Designing a minibinder against a cyclophilin-like fold protein

A surface that mixes greasy side chains, charges and exposed backbone poses a chemical problem: a binder has to cover the nonpolar parts without stranding polar groups that water would otherwise satisfy. The target here, a cyclophilin-like fold protein from Actinomycetes, offered such a mixture across helices, strands and loops. All structures and binding changes were computed, and none was measured at the bench.

Target sequence: MRKRFLRAVTAAVLMSLAACTTSRDAPTIAQTTAPPTPARTAVPAATATPTMTRTPMADTRLRFSTGDAGMVVRLNDSPTSRDLVSRLPLTLTFEDFAGREKISYLPERLTRDGSPGSAPGNGSLIYYVPWGNIGFFYDADGGYDDNLVTLGTVESGLEHIDRFEGRVTVAVIH

Starting binder, a helical chain of 74 residues: MISAEEARRRALEFLEKKGKKFLSKKTLEKYFSEISKMSDEDVQELAEFIEEAAKISDYSAIKALSMYIKEANQ

The predicted pose of the binder on its target:
Amino acid sequence: MRKRFLRAVTAAVLMSLAACTTSRDAPTIAQTTAPPTPARTAVPAATATPTMTRTPMADTRLRFSTGDAGMVVRLNDSPTSRDLVSRLPLTLTFEDFAGREKISYLPERLTRDGSPGSAPGNGSLIYYVPWGNIGFFYDADGGYDDNLVTLGTVESGLEHIDRFEGRVTVAVIH
Amino acid sequence: MISAEEARRRALEFLEKKGKKFLSKKTLEKYFSEISKMSDEDVQELAEFIEEAAKISDYSAIKALSMYIKEANQ
Repeated sequence: MRKRFLRAVTAAVLMSLAACTTSRDAPTIAQTTAPPTPARTAVPAATATPTMTRTPMADTRLRFSTGDAGMVVRLNDSPTSRDLVSRLPLTLTFEDFAGREKISYLPERLTRDGSPGSAPGNGSLIYYVPWGNIGFFYDADGGYDDNLVTLGTVESGLEHIDRFEGRVTVAVIH
Repeated sequence: MISAEEARRRALEFLEKKGKKFLSKKTLEKYFSEISKMSDEDVQELAEFIEEAAKISDYSAIKALSMYIKEANQ
């Protein structure tokens, strides 16, 4: 059973890695700068800006909570960060990885959708595309990786990072 | 398939050359010990797993190594 499980995990990872290495851009032939605007002239009725219905992602914060400890993360604005927010709230299981980060494998993968790679620092919240995990670096030393998408930075509570093993709840705060 | 002796040597060499960048000293020493005592069949599988993951990045290979060791110890 253990070896069969281990081989199943190995196969799933290798299939994910192979998919990443075989991707290529299809040439896009739709070179239309088609006019984006049939001008809309209903000016008076549309003067109210619906800014109150949407918070800019640069102001969005998440709380990661375990027991009586919490971390507050200020999100950046990327397709991957927006996707994470759309999945919240979540209950996740965190574990230490490498003695340098706390990670959790998400139940469903997030979109990459052109989000840039990064060189995360201590307190970075990241998403690692090939393995589908989010994580917090607390002893970063890895340098730039195209597949490490930074989602945001811890604003407070990083001193509690050693507490972040096991059950963690994640929610948006405003 | 490479011999178990060669597989173990490659896995330990990878860990030694690449592991310091990604693993704390304590974790590196732990993994070195785990690979050194690993069965012949398991170390051959591990070496293959590392090689495939390294096609993406050294970081991915370290994650593959870490996952394999954790699952093998359960």

The starting design, which the modelling could not place reliably on the target, served as the first lead. Each mutant was made from the current lead and compared with it.

E41K, in the binder's third helix, was expected to leave the complex essentially unchanged. The replacement reversed a charge, but neither version settled into a dependable position, so there were no contacts to interpret. Glu41 was kept.

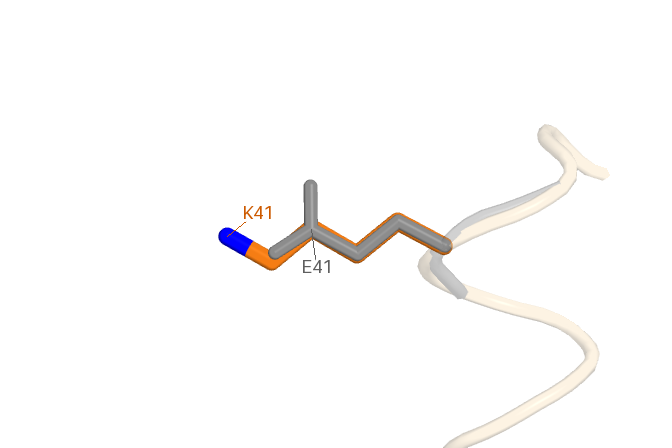
E41K, with the old binder laid onto the new pose and no target residue near enough to draw; close-ups show old side chains in gray, new ones in orange and target residues in blue. The close-ups each come from a single predicted structure, whose polar contacts are dashed; the discussion ignores those that don't recur across predictions.

The mutant carrying Y59L and S60F, in the fourth helix, was predicted to bind less tightly than the current lead. Both replacements removed a hydroxyl and left a purely nonpolar side chain. With the placement still uncertain, the loss could not be traced to either, and both were dropped.

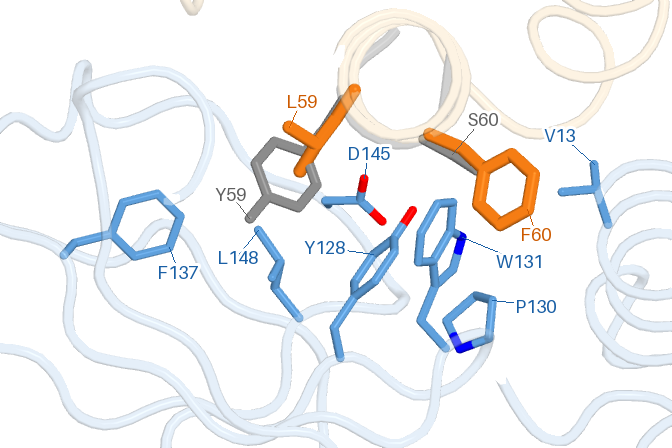
Y59L and S60F, with target residues including Tyr128, Trp131 and Phe137.

For A64L, also in the fourth helix, the computed reading was a probable loss in affinity. Leucine needs much more room than alanine, but without a trustworthy pose, crowding was only a guess. Ala64 stayed.

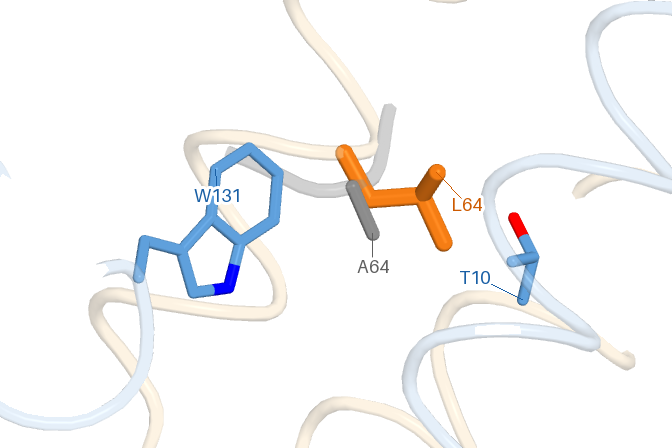
A64L, with target Thr10 and Trp131.

I56W, when placed in the third helix of the current lead, shifted predicted binding unfavorably. The large indole offered more nonpolar surface, yet the binder's position remained unresolved and gave no explanation. The replacement was discarded.

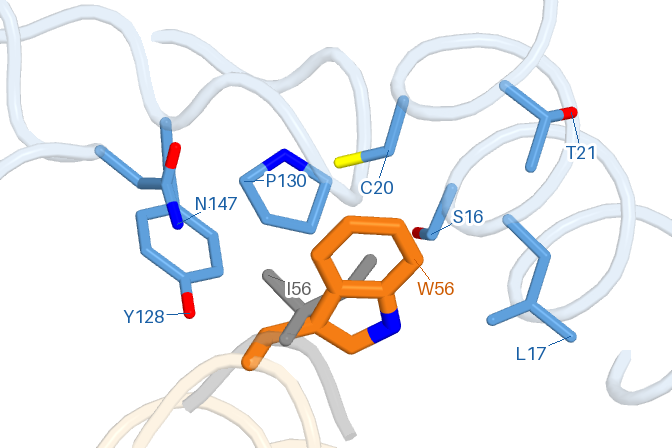
I56W, with target residues including Leu17, Thr21 and Pro130.

Incorporating F22Y in the first helix was predicted to boost affinity. A well-defined pose appeared, in which the binder's Tyr22 lay against target Gly142 and hydrogen bonded through its backbone to target Arg100. The added hydroxyl may have suited this polar edge, although it had no identified partner. This mutant became the current lead.

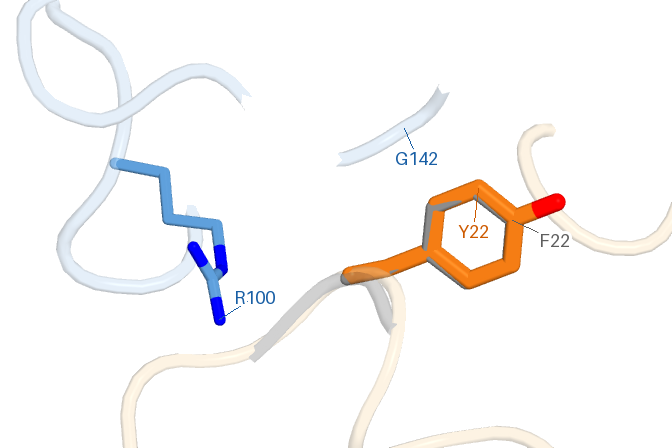
F22Y, with target Arg100 and Gly142.

With L23A, in the loop after the first helix, modelled binding improved greatly. Like the leucine, Ala23 rested on target Ala98 and made a backbone hydrogen bond to target Arg100. Elsewhere, binder Asp42 gained a salt bridge to target Lys3. The local contacts did not explain so large a gain, but a smaller side chain may have let the loop seat more easily. L23A was carried forward.

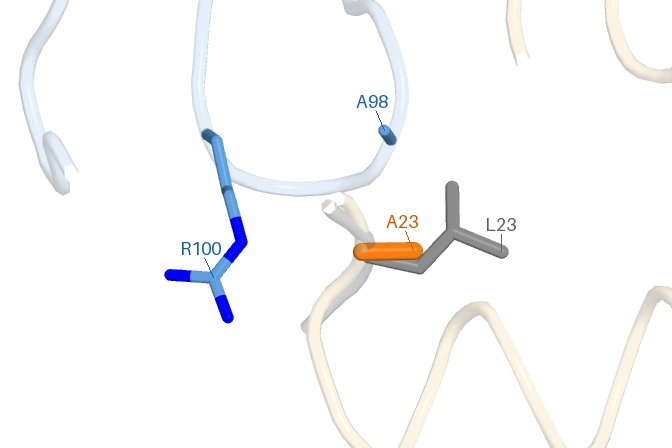
L23A, with target Ala98 and Arg100.

I56L was expected to weaken the complex severely. The binder's Ile56 had touched target Leu17, Thr21 and Pro130, whereas leucine reached only Leu17. Binder Ser57 switched its hydrogen bond from target Tyr128 to Asp145, and binder Tyr59 gained target Phe137, but binder Ala23 and Phe49 lost target Ala98 and Leu14, respectively. Since the two side chains are isomers, shape probably mattered more than greasiness, which also fitted the earlier tryptophan result. Ile56 was retained.

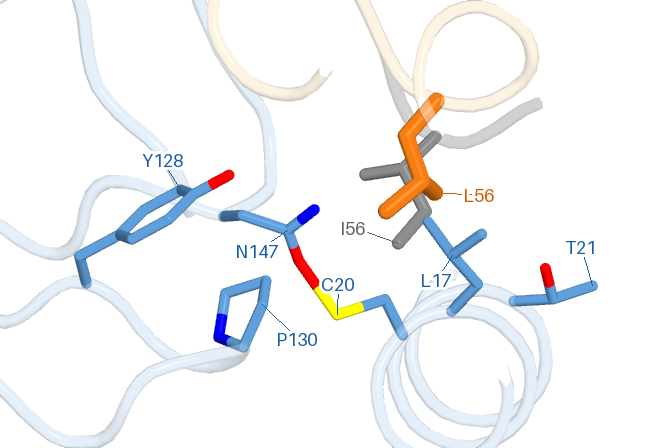
I56L, with target residues including Leu17, Thr21 and Pro130.

The M67Q mutant, altered in the fourth helix, was computed to bind less tightly than the current lead. Methionine had nestled among target Val13, Tyr105 and Trp131, while glutamine only grazed Trp131. Binder Ala23, Asp42 and Lys70 also lost contacts. A polar amide was presumably a poor substitute for a thioether in this nonpolar cluster, and Met67 stayed.

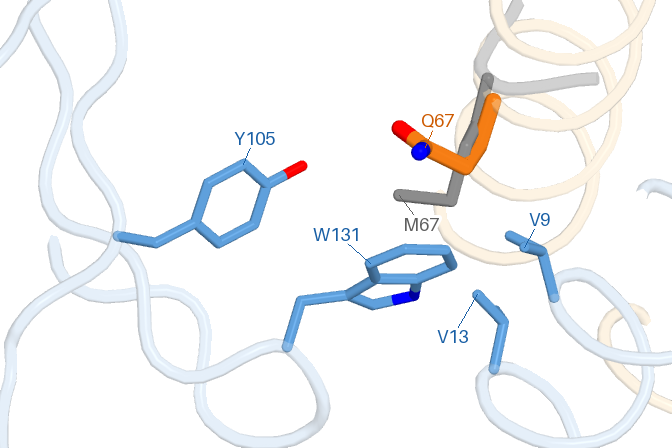
M67Q, with target Val9, Val13, Tyr105 and Trp131.

For K37S, in the second helix, the prediction suggested no real difference in affinity. Neither side chain held a lasting contact with the target, which probably explained the tolerance. Binder Lys70 stopped packing against target Glu95, at no evident cost. The replacement was not adopted.

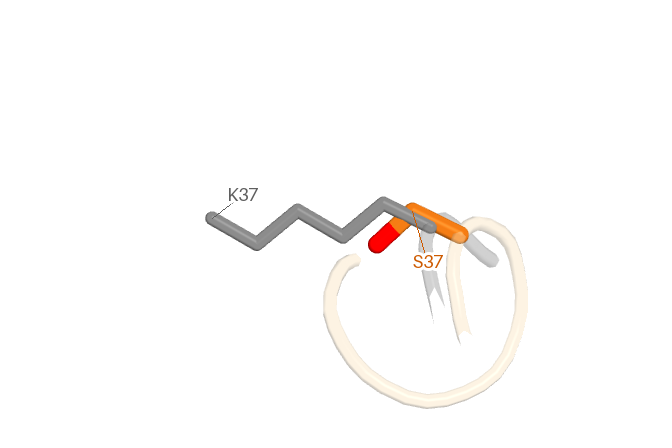
K37S, with no target residue near enough to draw.

K70E, placed in the fourth helix, shifted predicted binding sharply for the worse. The binder's Lys70 had lain against target Glu95 and formed a salt bridge with it, whereas glutamate found no steady partner. The likely cause was the exchange of an attractive charge pair for a repulsive one. Lys70 was kept.

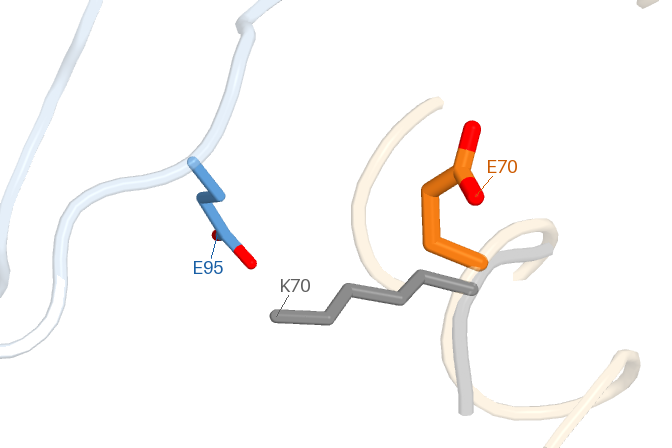
K70E, with target Glu95.

Incorporating E45H in the third helix was expected to reduce affinity. Glutamate had packed against target Arg7 and Thr10, but histidine merely brushed target Leu6, and the bridge from binder Asp42 to target Lys3 disappeared. A flexible acid seemed better suited to this basic stretch of target helix than a mostly neutral ring. Glu45 remained.

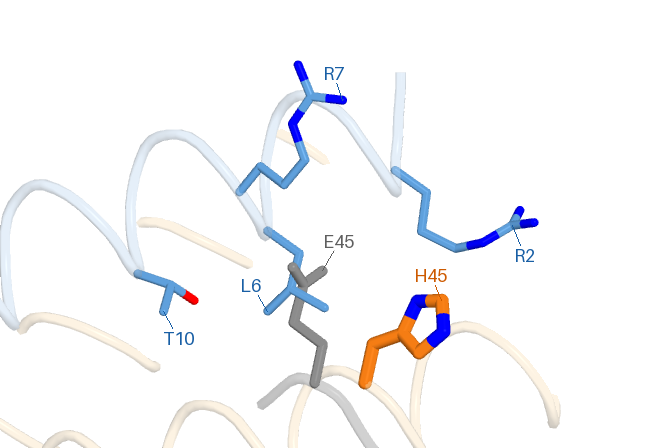
E45H, with target Arg2, Leu6, Arg7 and Thr10.

With K21F, in the first helix, modelled binding worsened. The binder's lysine had made only glancing contact with target Arg100 and Asp141, and phenylalanine added just a similar touch on target Gly142. These contacts explained little, though a nonpolar ring may have been ill suited to charged surroundings. The mutant was set aside.

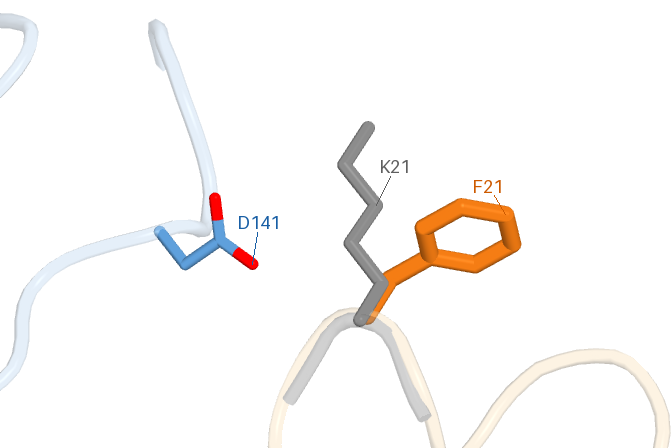
K21F, with target Asp141.

E71F, in the fourth helix, was expected to leave the strength of the complex about the same. Glu71 had touched target Leu6 and hydrogen bonded through its backbone to target Arg2, while phenylalanine lay on target Phe5 and Val9 instead. Binder Tyr59 gained target Phe137, but binder Lys70 lost its packing on target Glu95, and binder Gln74 its hydrogen bond to Arg2. Gains and losses apparently cancelled, and the lead stood.

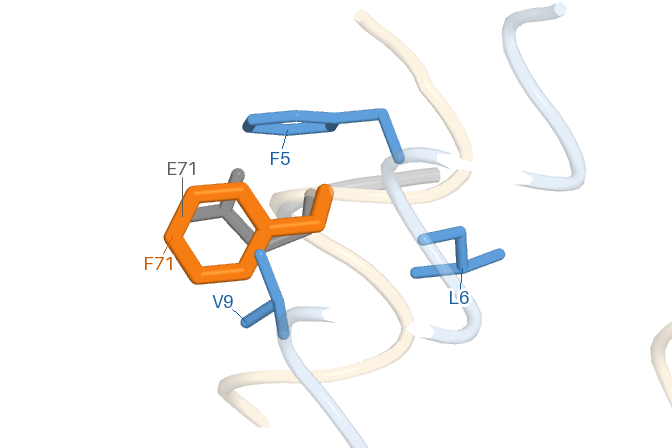
E71F, with target Phe5, Leu6 and Val9.

The E41L mutant was predicted to bind about as tightly as the current lead. The binder's Glu41 had formed salt bridges with target Lys3 and Arg7 and packed against the latter, whereas leucine scarcely reached Arg7. Those bridges evidently added little, perhaps because water competes well for exposed charges. Glu41 was left in place.

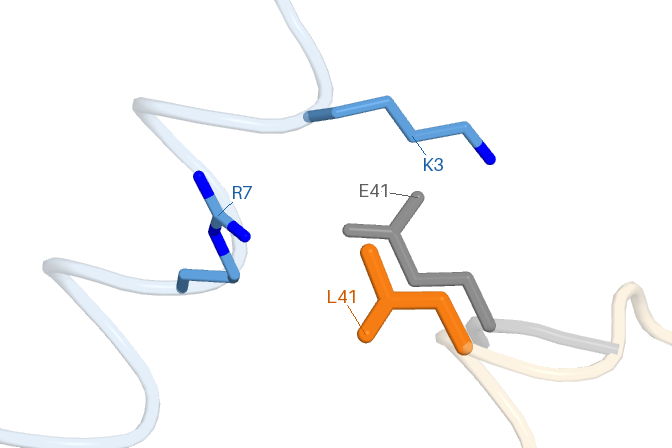
E41L, with target Lys3 and Arg7.

For T27S in the second helix together with A72L in the fourth, the computed reading was a probable gain in affinity. Serine preserved threonine's hydrogen bonds to the backbone of target Ala98 and Gly99, along with its packing on Ala98. At binder position 72, a backbone hydrogen bond to target Arg2 gave way to leucine packing on target Leu6. That nonpolar contact was a plausible source of the gain, but neither replacement was tried alone. Both entered the lead.

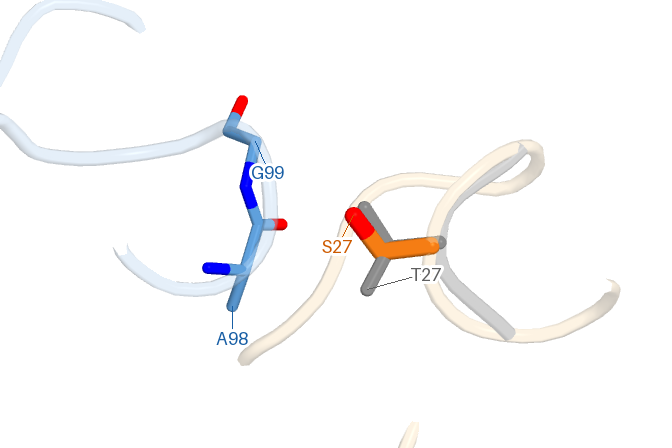
T27S, with target Ala98 and Gly99.

F49T and M67I, when placed in the third and fourth helices, shifted predicted binding unfavorably. The binder's Phe49 had spanned target Thr10, Val13, Leu14 and Trp131, and threonine held none of them. Isoleucine kept Trp131 but lost methionine's reach to target Val13 and Tyr105. Binder Glu45 and Lys70 also lost some packing. Both shorter side chains probably underfilled the same patch, though their shares could not be separated. Neither was kept.

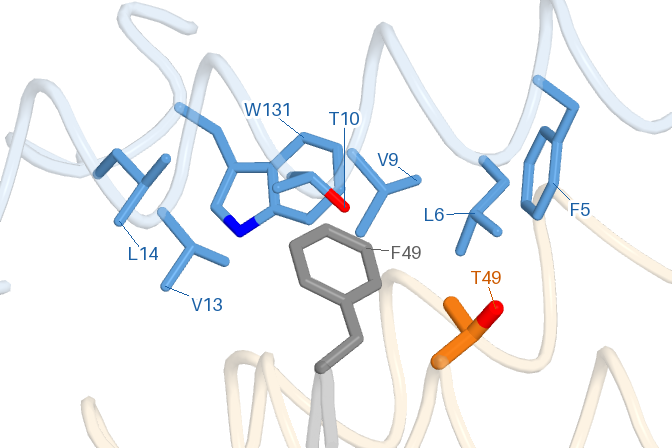
F49T, with target residues including Thr10, Val13, Leu14 and Trp131.

Incorporating A23R and L72A was predicted to reduce affinity drastically. The binder had used Ala23 to engage target Ala98 and Arg100, and Leu72 to cover target Leu6, but now it had no reliable pose at all. An earlier lead had docked well with Ala72, so suspicion fell on the bulky, positive arginine near Arg100, although it was not tested separately. The pair was rejected.

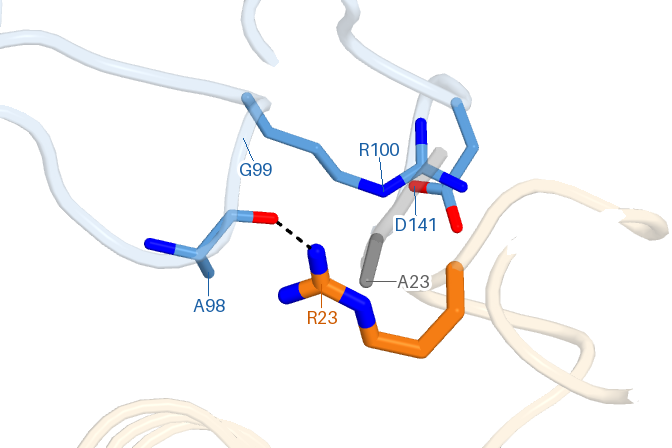
A23R, with target Ala98, Gly99, Arg100 and Asp141.

With Y22E and L72Q together, modelled binding worsened. Glutamate made a backbone hydrogen bond to target Arg100 but lost tyrosine's packing on target Gly142, and glutamine did not hold target Leu6. Binder Ser24 gained a hydrogen bond to the backbone of target Ala98, while binder Glu41 lost target Arg7 and binder Glu45 lost target Thr10. Reduced packing at either replaced position could have been responsible, and the lead was unchanged.

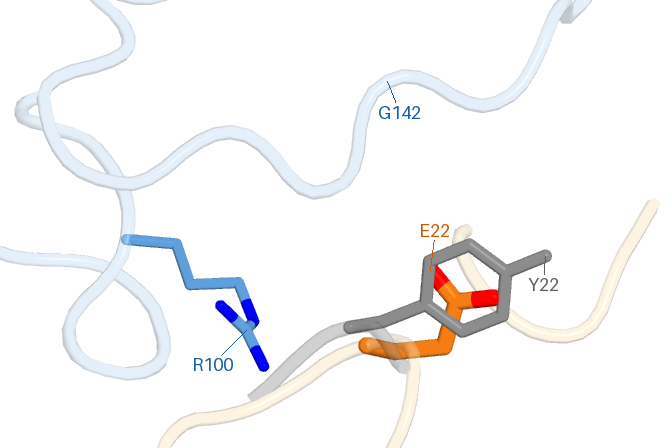
Y22E, with target Arg100 and Gly142.

The best design overall carried F22Y, L23A, T27S and A72L. It had a confidently modelled interface and was predicted to bind far better than the start.

Final sequence: MISAEEARRRALEFLEKKGKKYASKKSLEKYFSEISKMSDEDVQELAEFIEEAAKISDYSAIKALSMYIKELNQ

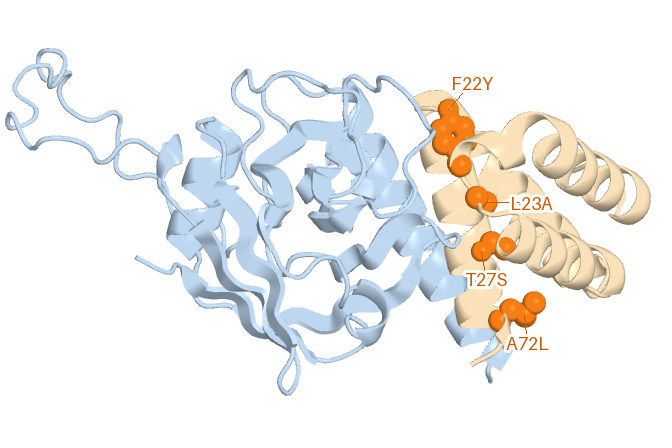
The final complex, with the target in pale blue, the binder in pale orange and side chains differing from the start as orange spheres.

For this target, the predictions favored a closely fitted nonpolar core. That meant isoleucine at binder position 56 against target Leu17, Thr21 and Pro130, and a long, flexible methionine at 67 against target Val13, Tyr105 and Trp131. An aromatic ring at 49 and leucine at 72 covered more of the target's helix, though both were tested only in paired changes. In the final model, binder Tyr59, Ser60 and Lys63 also lined the aromatic surface around target Tyr128, with Tyr59 hydrogen bonding to target Glu101 and Ser60 to target Trp131.

Along target Ala98 to Arg100, the predictions favored backbone hydrogen bonding, with a small residue at binder position 23, a hydroxyl side chain at 27, and tyrosine at 22 reaching over to target Gly142. Among the charges, they favored lysine at binder position 70 facing target Glu95 and glutamate at 45 beside target Arg7, whereas positions 37, 41 and 71 tolerated the changes tried.

The computed results argued against an acid at binder position 70, bulk at 23, a reshaped side chain at 56, and polar or shorter residues in the core. Extra hydrophobic bulk at 21, or at 64 in the uncertain starting design, was also disfavored, so nonpolar side chains appeared useful only where their shape matched the target.